# A nanobody against UPF0102 protein FJW68_04660

The binder covers one face of a helix on UPF0102 protein FJW68_04660, from an Actinomycetota bacterium, along with the following loop and strand and the end of the chain. All structures and binding outcomes here come from computation, not measurement.

Target sequence: MIPKKILGKYGEKHACKFLLGNGYKIIENNYRCRYGEIDIIAFKDNIFYFIEVKTRQSKEFGEPEESIDLPKLKKICLAAQHYISCKNLLECDYRFDAISVIVCNNKPAFKHINNIIQ

Starting nanobody: QVQLVESGGGLVQAGGSLRLSCTASGRTSDLFAMAWFRQAPGKERDRVSAITLRNGSTWYHDSVKGRFTISRDNAKNTVYLQMNSLKPEDTAVYYCAAAKIPRRNRAESYDYWGQGTQVTVSS

Backbone model:
Amino acid sequence: MIPKKILGKYGEKHACKFLLGNGYKIIENNYRCRYGEIDIIAFKDNIFYFIEVKTRQSKEFGEPEESIDLPKLKKICLAAQHYISCKNLLECDYRFDAISVIVCNNKPAFKHINNIIQ
Amino acid sequence: QVQLVESGGGLVQAGGSLRLSCTASGRTSDLFAMAWFRQAPGKERDRVSAITLRNGSTWYHDSVKGRFTISRDNAKNTVYLQMNSLKPEDTAVYYCAAAKIPRRNRAESYDYWGQGTQVTVSS
Repeated sequence: MIPKKILGKYGEKHACKFLLGNGYKIIENNYRCRYGEIDIIAFKDNIFYFIEVKTRQSKEFGEPEESIDLPKLKKICLAAQHYISCKNLLECDYRFDAISVIVCNNKPAFKHINNIIQ
Repeated sequence: QVQLVESGGGLVQAGGSLRLSCTASGRTSDLFAMAWFRQAPGKERDRVSAITLRNGSTWYHDSVKGRFTISRDNAKNTVYLQMNSLKPEDTAVYYCAAAKIPRRNRAESYDYWGQGTQVTVSS
């Protein structure tokens, strides 16, 4: 059985590479506070991005991406609020995104999902 | 779900002071930040100052730094804007706004709005 932690770290590593290749600067990985956690905090074009990474191994062709449930979205939002307050970033713009990483035949595929918290 | 009520506006001479209050009622526990915007005739609403409700971190537009102070009283669900050394250029309708989610620092990103209170600064 492949540990989910190893798969998750693989996905996060490749999501960072994907973001860097698309002109993002990686500010912080695995931010944690008492309210929740954020997988990647990135910056591009004067916008901070709070990014959730979802990693799956594809066992079936065409498997749909899992949505992030409302309790998880709330935790992400609270962690971002804490980050913004602690870093005094009130003048900046923010977005909440997800990156879906699907691993098939040891090859990652990416889907960047914008604005997961409206 | 959240109502915002401003008070404290009025007419004041240049160099004078006013204190605006904004009281929030309803489901206020989900609020991230409150802010003051102002709108002069023929202009867009601009953010004047903001405060986060958990940690009390503040922000000020450059045109008001050193003159305006935002503060909060979470027990009363009230945010204040102390405005000192007022100038005729500060004449505007001042709006209280609140946001549940950090998105953009523009008016479109604020979820709740008060009715506005007029501030007029005479020379």

Numbering runs sequentially along each chain, without an antibody scheme. Substitutions are always in the binder. Each variant is built on and compared with the template, the best design so far, which stays in place unless a variant improves on it.

## 1. What do R54→I and S57→A do in CDR2?

Result: The pair is predicted to strengthen binding and enters the template. Like the arginine, I54 lies against target Y35, but it also packs on helix residues Q81 and H82, which may suit a compact, nonpolar side chain. A57 packs on target S85 where serine hydrogen-bonded to its backbone. Binder T52 gains packing and a hydrogen bond with S85, and I101 reaches target Q118. Binder N55 stops packing on S85, and K100 loses its backbone hydrogen bond to Q81. Neither substitution can be credited alone.

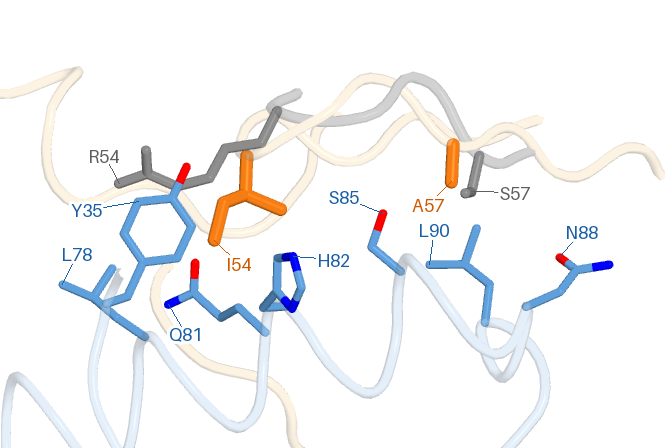
R54→I and S57→A near target Y35, Q81, H82 and S85, with old side chains gray, new ones orange and target residues blue. Only one of the repeated predictions is pictured each time, with dashes for its possible hydrogen bonds; some don't hold up in repeat predictions, and the text doesn't count them.

## 2. How does G56→D in CDR2 fare with I101→G in CDR3?

Result: The modelled interaction gets much weaker, and no reliable bound arrangement emerges. G56 has no lasting target contact, whereas I101 packs on target C77, I117 and Q118. Glycine removes that nonpolar side chain, a plausible cause, though aspartate could also strain CDR2.

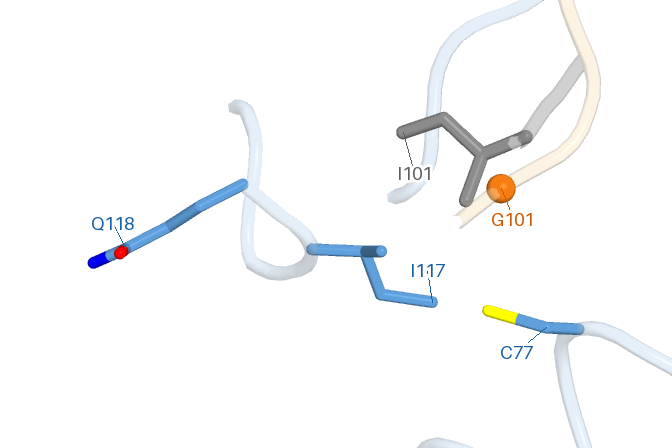
I101→G beside target C77, I117 and Q118.

## 3. What follows from N55→I in CDR2 and P102→E in CDR3?

Result: Binding is predicted to weaken sharply, leaving the binder's placement uncertain. Isoleucine cannot reproduce N55's side-chain hydrogen bonding, which engages target S85. P102 nestles among target Q81, I84, Y94 and F96, a largely hydrophobic patch where glutamate's charge would probably be costly.

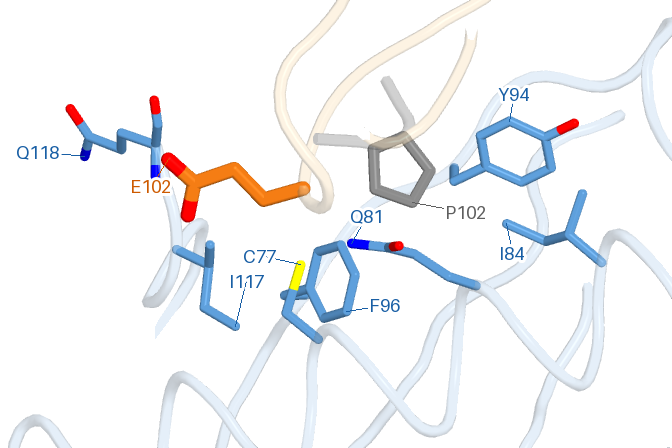
P102→E, overlaid on the template's pose, near target Q81, I84, Y94 and F96.

## 4. What about A57→P in CDR2 with I101→V in CDR3?

Result: This variant is predicted to be highly damaging and cannot be placed with confidence. Proline may distort the backbone where A57 meets target S85, while valine has less reach than I101 toward target C77, I117 and Q118.

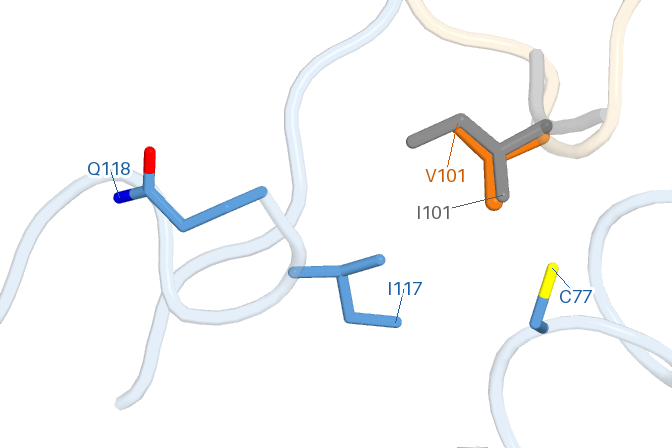
I101→V beside target C77, I117 and Q118.

## 5. How does CDR1 respond to D30→G and F32→L?

Result: Predicted binding falls steeply. D30 only grazes target K74, and glycine makes no lasting contact. F32 packs on target Q81 and I84, but leucine keeps only Q81. Binder I101 also loses target Q118, and P102 loses I84 and F96, suggesting that the aromatic ring may help seat CDR3.

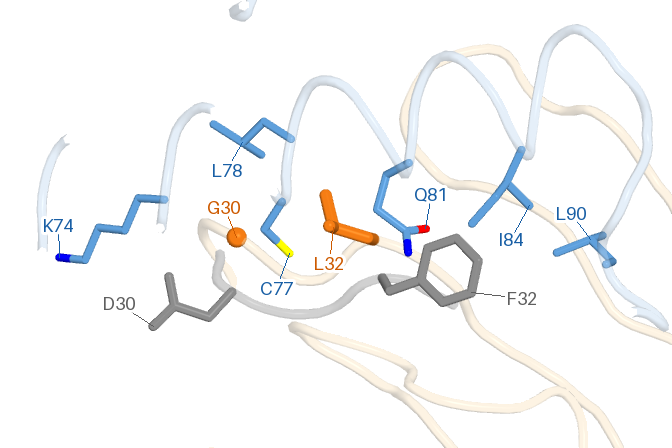
D30→G and F32→L near target K74, Q81 and I84.

## 6. What is the effect of T52→W and A57→T in CDR2?

Result: The modelled interaction becomes far weaker, with no dependable pose. T52 hydrogen-bonds to target S85 and packs on S85 and L90, and A57 also rests on S85. Both replacements are larger and may crowd this spot.

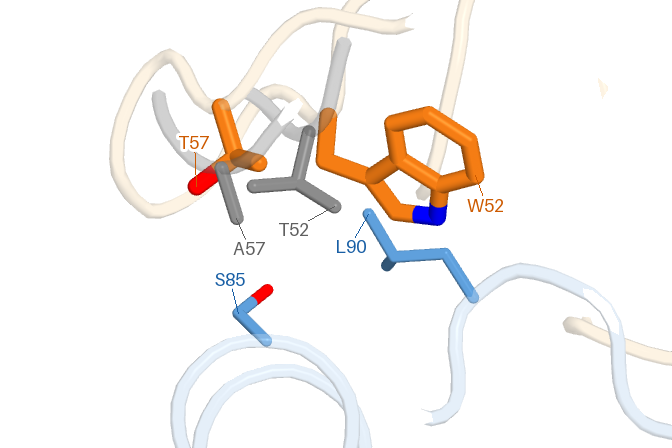
T52→W and A57→T beside target S85 and L90.

## 7. What does A33→L do in CDR1?

Result: It is predicted to be advantageous and joins the template. Neither alanine nor leucine touches the target consistently, so contacts do not explain the gain. Leucine might support the loops from within the binder.

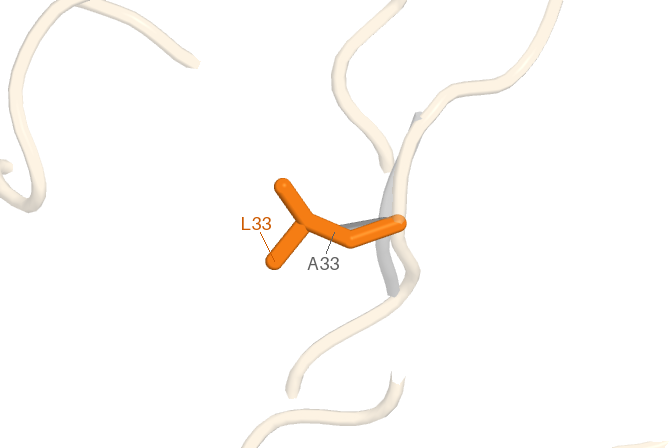
A33→L, with no target residue close enough to draw.

## 8. How do I54→V in CDR2 and N105→F in CDR3 fare?

Result: Together they are predicted to weaken binding greatly, and the pose becomes unreliable. Valine offers less surface than I54 to target Y35, Q81 and H82. N105 packs on target E91 and hydrogen-bonds to its backbone, which a phenylalanine side chain cannot do.

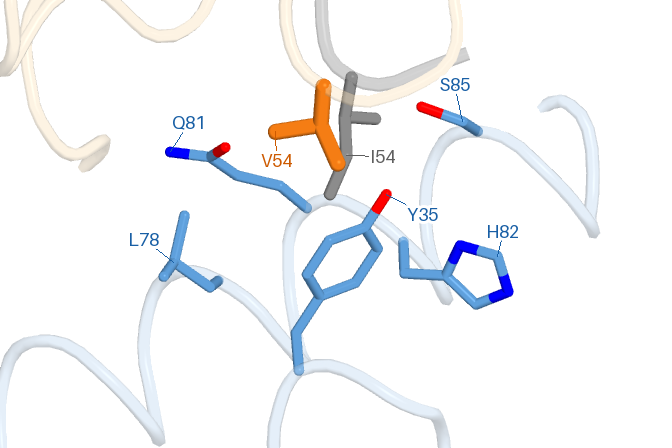
I54→V near target Y35, Q81 and H82.

## 9. What happens with F32→Q in CDR1 and I54→Y in CDR2?

Result: The pair is predicted to be severely damaging, with no well-defined complex. Glutamine puts a polar group where F32 packs on target Q81 and I84. Tyrosine may be too bulky for I54's place among target Y35, Q81 and H82.

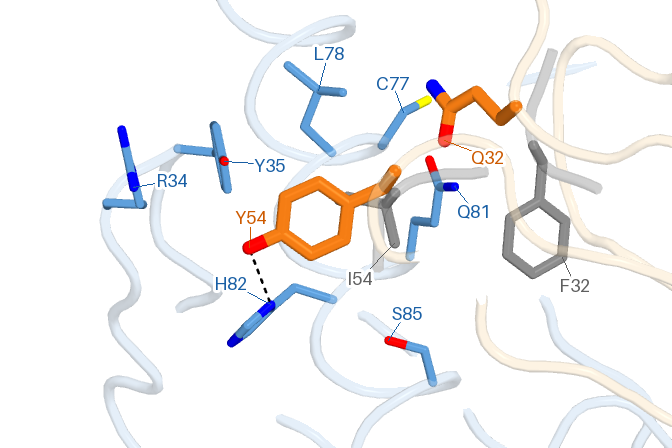
F32→Q and I54→Y near target Y35, Q81 and H82.

## 10. What comes of N55→Y in CDR2 and N105→R in CDR3?

Result: The modelled interaction weakens markedly. Y55 trades the hydrogen bond to target S85 for packing on H82 and S85. Binder I54 loses target Y35 and H82, and T52 stops packing on S85, as though the ring displaces its neighbours. R105 gives up asparagine's packing and hydrogen bond with target E91 and merely brushes D93, despite their opposite charges.

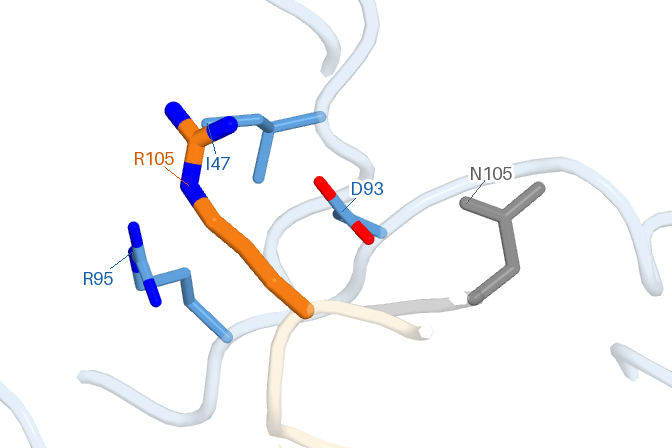
N105→R, with the template overlaid on the variant's pose, near target D93 and R95.

## 11. How does N55→F in CDR2 combine with P102→V in CDR3?

Result: The combination is predicted to weaken binding. F55 spreads over target Y35, Q81, H82 and S85 but gives up the hydrogen bond to S85. Of proline's hydrophobic patch, V102 retains only a glancing contact with target Y94. Binder F32, T52 and I54 also lose packing on target I84, S85 and Y35, respectively, so the ring's new contacts apparently cannot offset the losses.

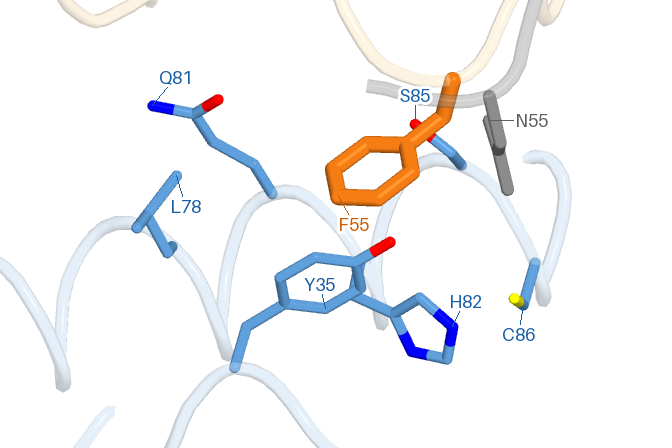
N55→F near target Y35, Q81, H82 and S85.

## 12. What do I101→V and N105→D do in CDR3?

Result: Predicted binding is much weaker. I101 packs on target I117 and Q118 in this template, whereas valine only skims C77 and F96. D105 still packs on target E91 but exchanges the hydrogen bond to E91's backbone for one from its own backbone to D93. Lost packing may be responsible, as may a negative charge beside two acidic residues.

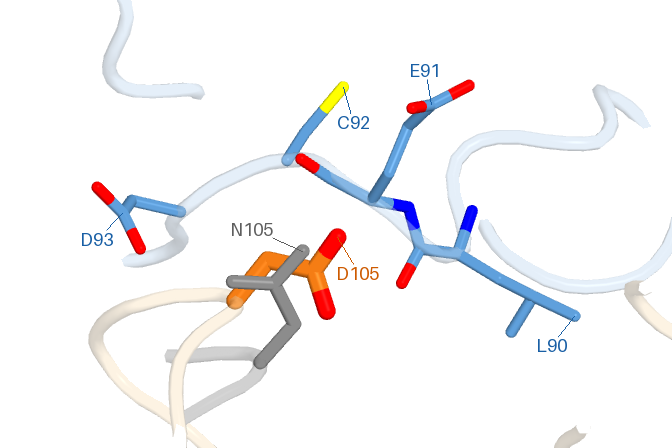
N105→D beside target E91 and D93.

## 13. What about T52→N with T58→W in CDR2?

Result: These substitutions are predicted to be very damaging, and the binder's position is unresolved. Asparagine can hydrogen-bond but lacks the branched shape that T52 fits against target S85 and L90. Tryptophan adds considerable bulk where T58 lightly touches target N88 and L90.

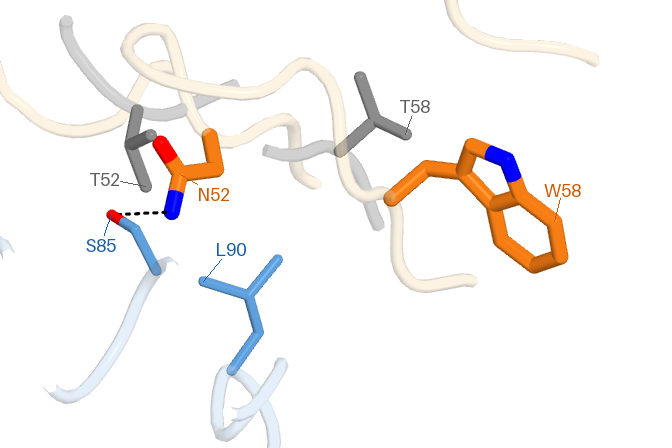
T52→N and T58→W near target S85 and L90.

## 14. What does T52→G do by itself in CDR2?

Result: The modelled interaction gets far weaker, with no trustworthy pose. Glycine removes both the hydroxyl that can bond to target S85 and the carbons that pack on S85 and L90. This single substitution shows that position 52 matters in the model, probably through that combination of polarity and fit.

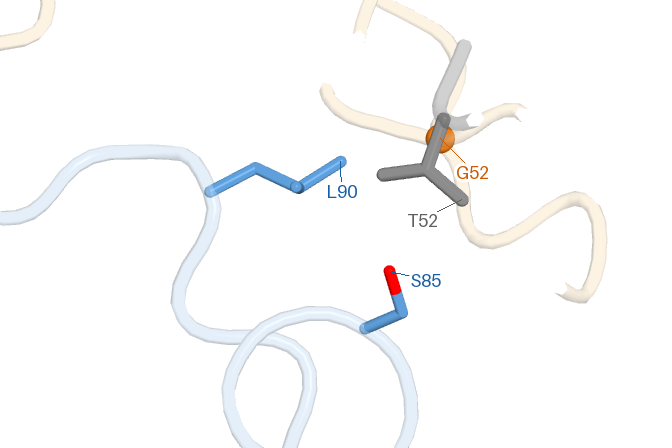
T52→G beside target S85 and L90.

## 15. How do L53→I in CDR2 and R104→Q in CDR3 fare?

Result: The modelled interaction gets stronger, and both enter the template. Position 53 has no lasting target contact before or after. Q104 keeps the packing on target D93 while removing a positive charge near target R95. Reduced repulsion is a likely explanation, although I53 could contribute indirectly.

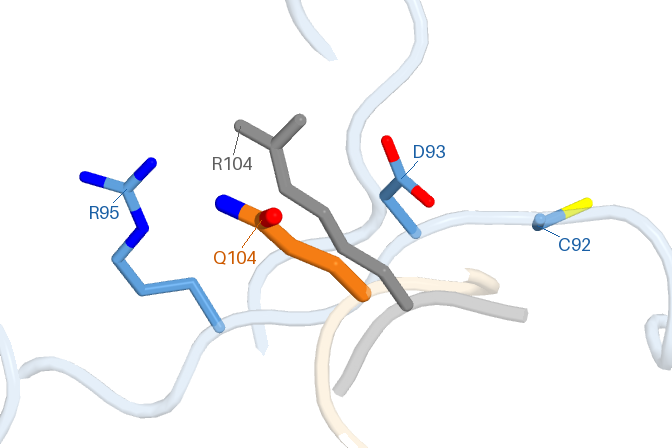
R104→Q beside target D93 and R95.

## 16. What is the effect of R103→T in CDR3?

Result: This substitution is predicted to be damaging. The backbone-to-backbone hydrogen bond with target Y94 survives, but arginine's bond to the backbone of target Q118 disappears, presumably because threonine is too short. Binder I101 also loses target C77, while F32 gains packing on L90.

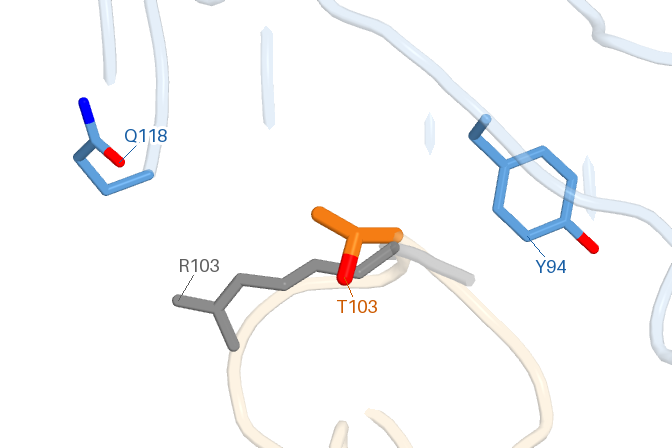
R103→T beside target Y94 and Q118.

## 17. What follows from A57→H in CDR2 and P102→R in CDR3?

Result: Binding is predicted to weaken drastically, and no convincing complex forms. Histidine may crowd target S85, where A57 fits. Arginine brings length and charge to P102's site among target Q81, I84, Y94 and F96. Glutamate and valine also appear here in weaker variants, hinting that proline's compact, rigid ring matters.

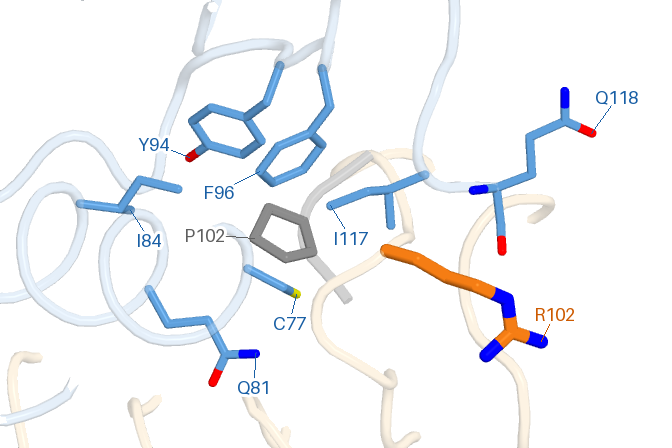
P102→R, overlaid on the template's pose, near target Q81, I84, Y94 and F96.

## 18. How does D30→F in CDR1 fare with I54→L in CDR2?

Result: The pair is predicted to be strongly damaging, leaving the pose in doubt. Phenylalanine removes the negative charge at D30, which skims target K74. Leucine matches I54's size but branches differently, and may fit target Y35, Q81 and H82 less well. Either could be responsible.

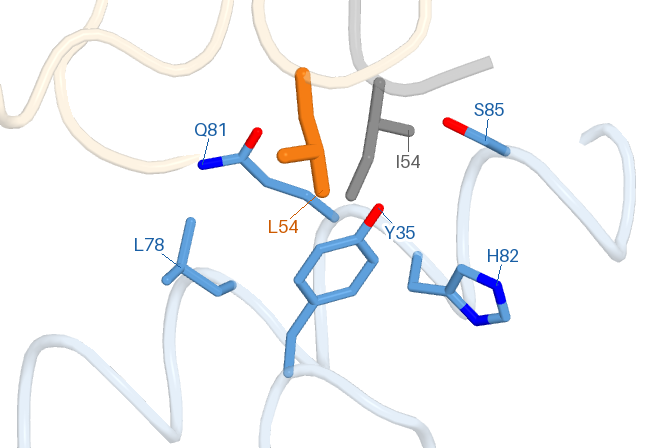
I54→L near target Y35, Q81 and H82.

## The best design

The best design is variant 15, carrying A33→L, L53→I, R54→I, S57→A and R104→Q. It is predicted to bind far more strongly than the starting nanobody, with a confidently modelled interface.

Final nanobody: QVQLVESGGGLVQAGGSLRLSCTASGRTSDLFLMAWFRQAPGKERDRVSAITIINGATWYHDSVKGRFTISRDNAKNTVYLQMNSLKPEDTAVYYCAAAKIPRQNRAESYDYWGQGTQVTVSS

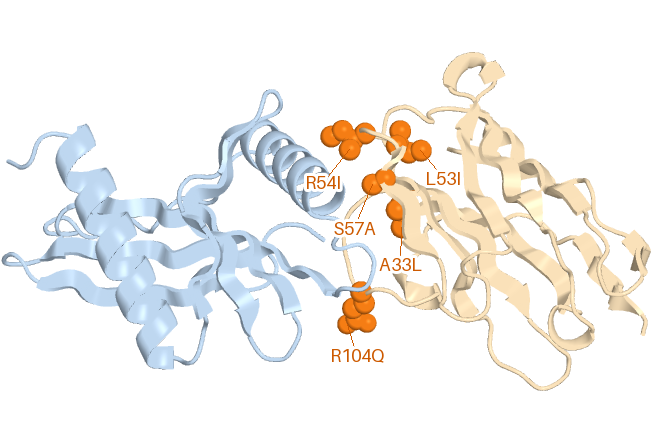
The final complex, with the target pale blue, the binder pale orange and side chains that differ from the start as orange spheres.

## What this target wants from a binder

Along the target helix, the predictions favor close, mostly nonpolar packing: aromatic F32 on Q81 and I84, and branched I54 on Y35, Q81 and H82. Around target S85 they favor small residues, with binder T52 and N55 supplying hydrogen bonds and A57 packing. Binder R47 and W59, which are never varied, hold the target loop at L90 and E91.

In CDR3, they favor I101 against target C77, I117 and Q118, and P102 in the hydrophobic patch of I84, Y94 and F96. Binder R103 pairs its backbone with target Y94 and reaches Q118, while neutral, polar Q104 and N105 line D93 and E91. Leucine at binder position 33 helps without direct contact.

The predictions argue against bulk around target S85, shorter side chains at binder positions 52, 101 and 103, charge at 102 or 105, and positive charge near target R95. The evidence is firmest for positions 33, 52 and 103, each changed alone; the other preferences are inferred from paired substitutions.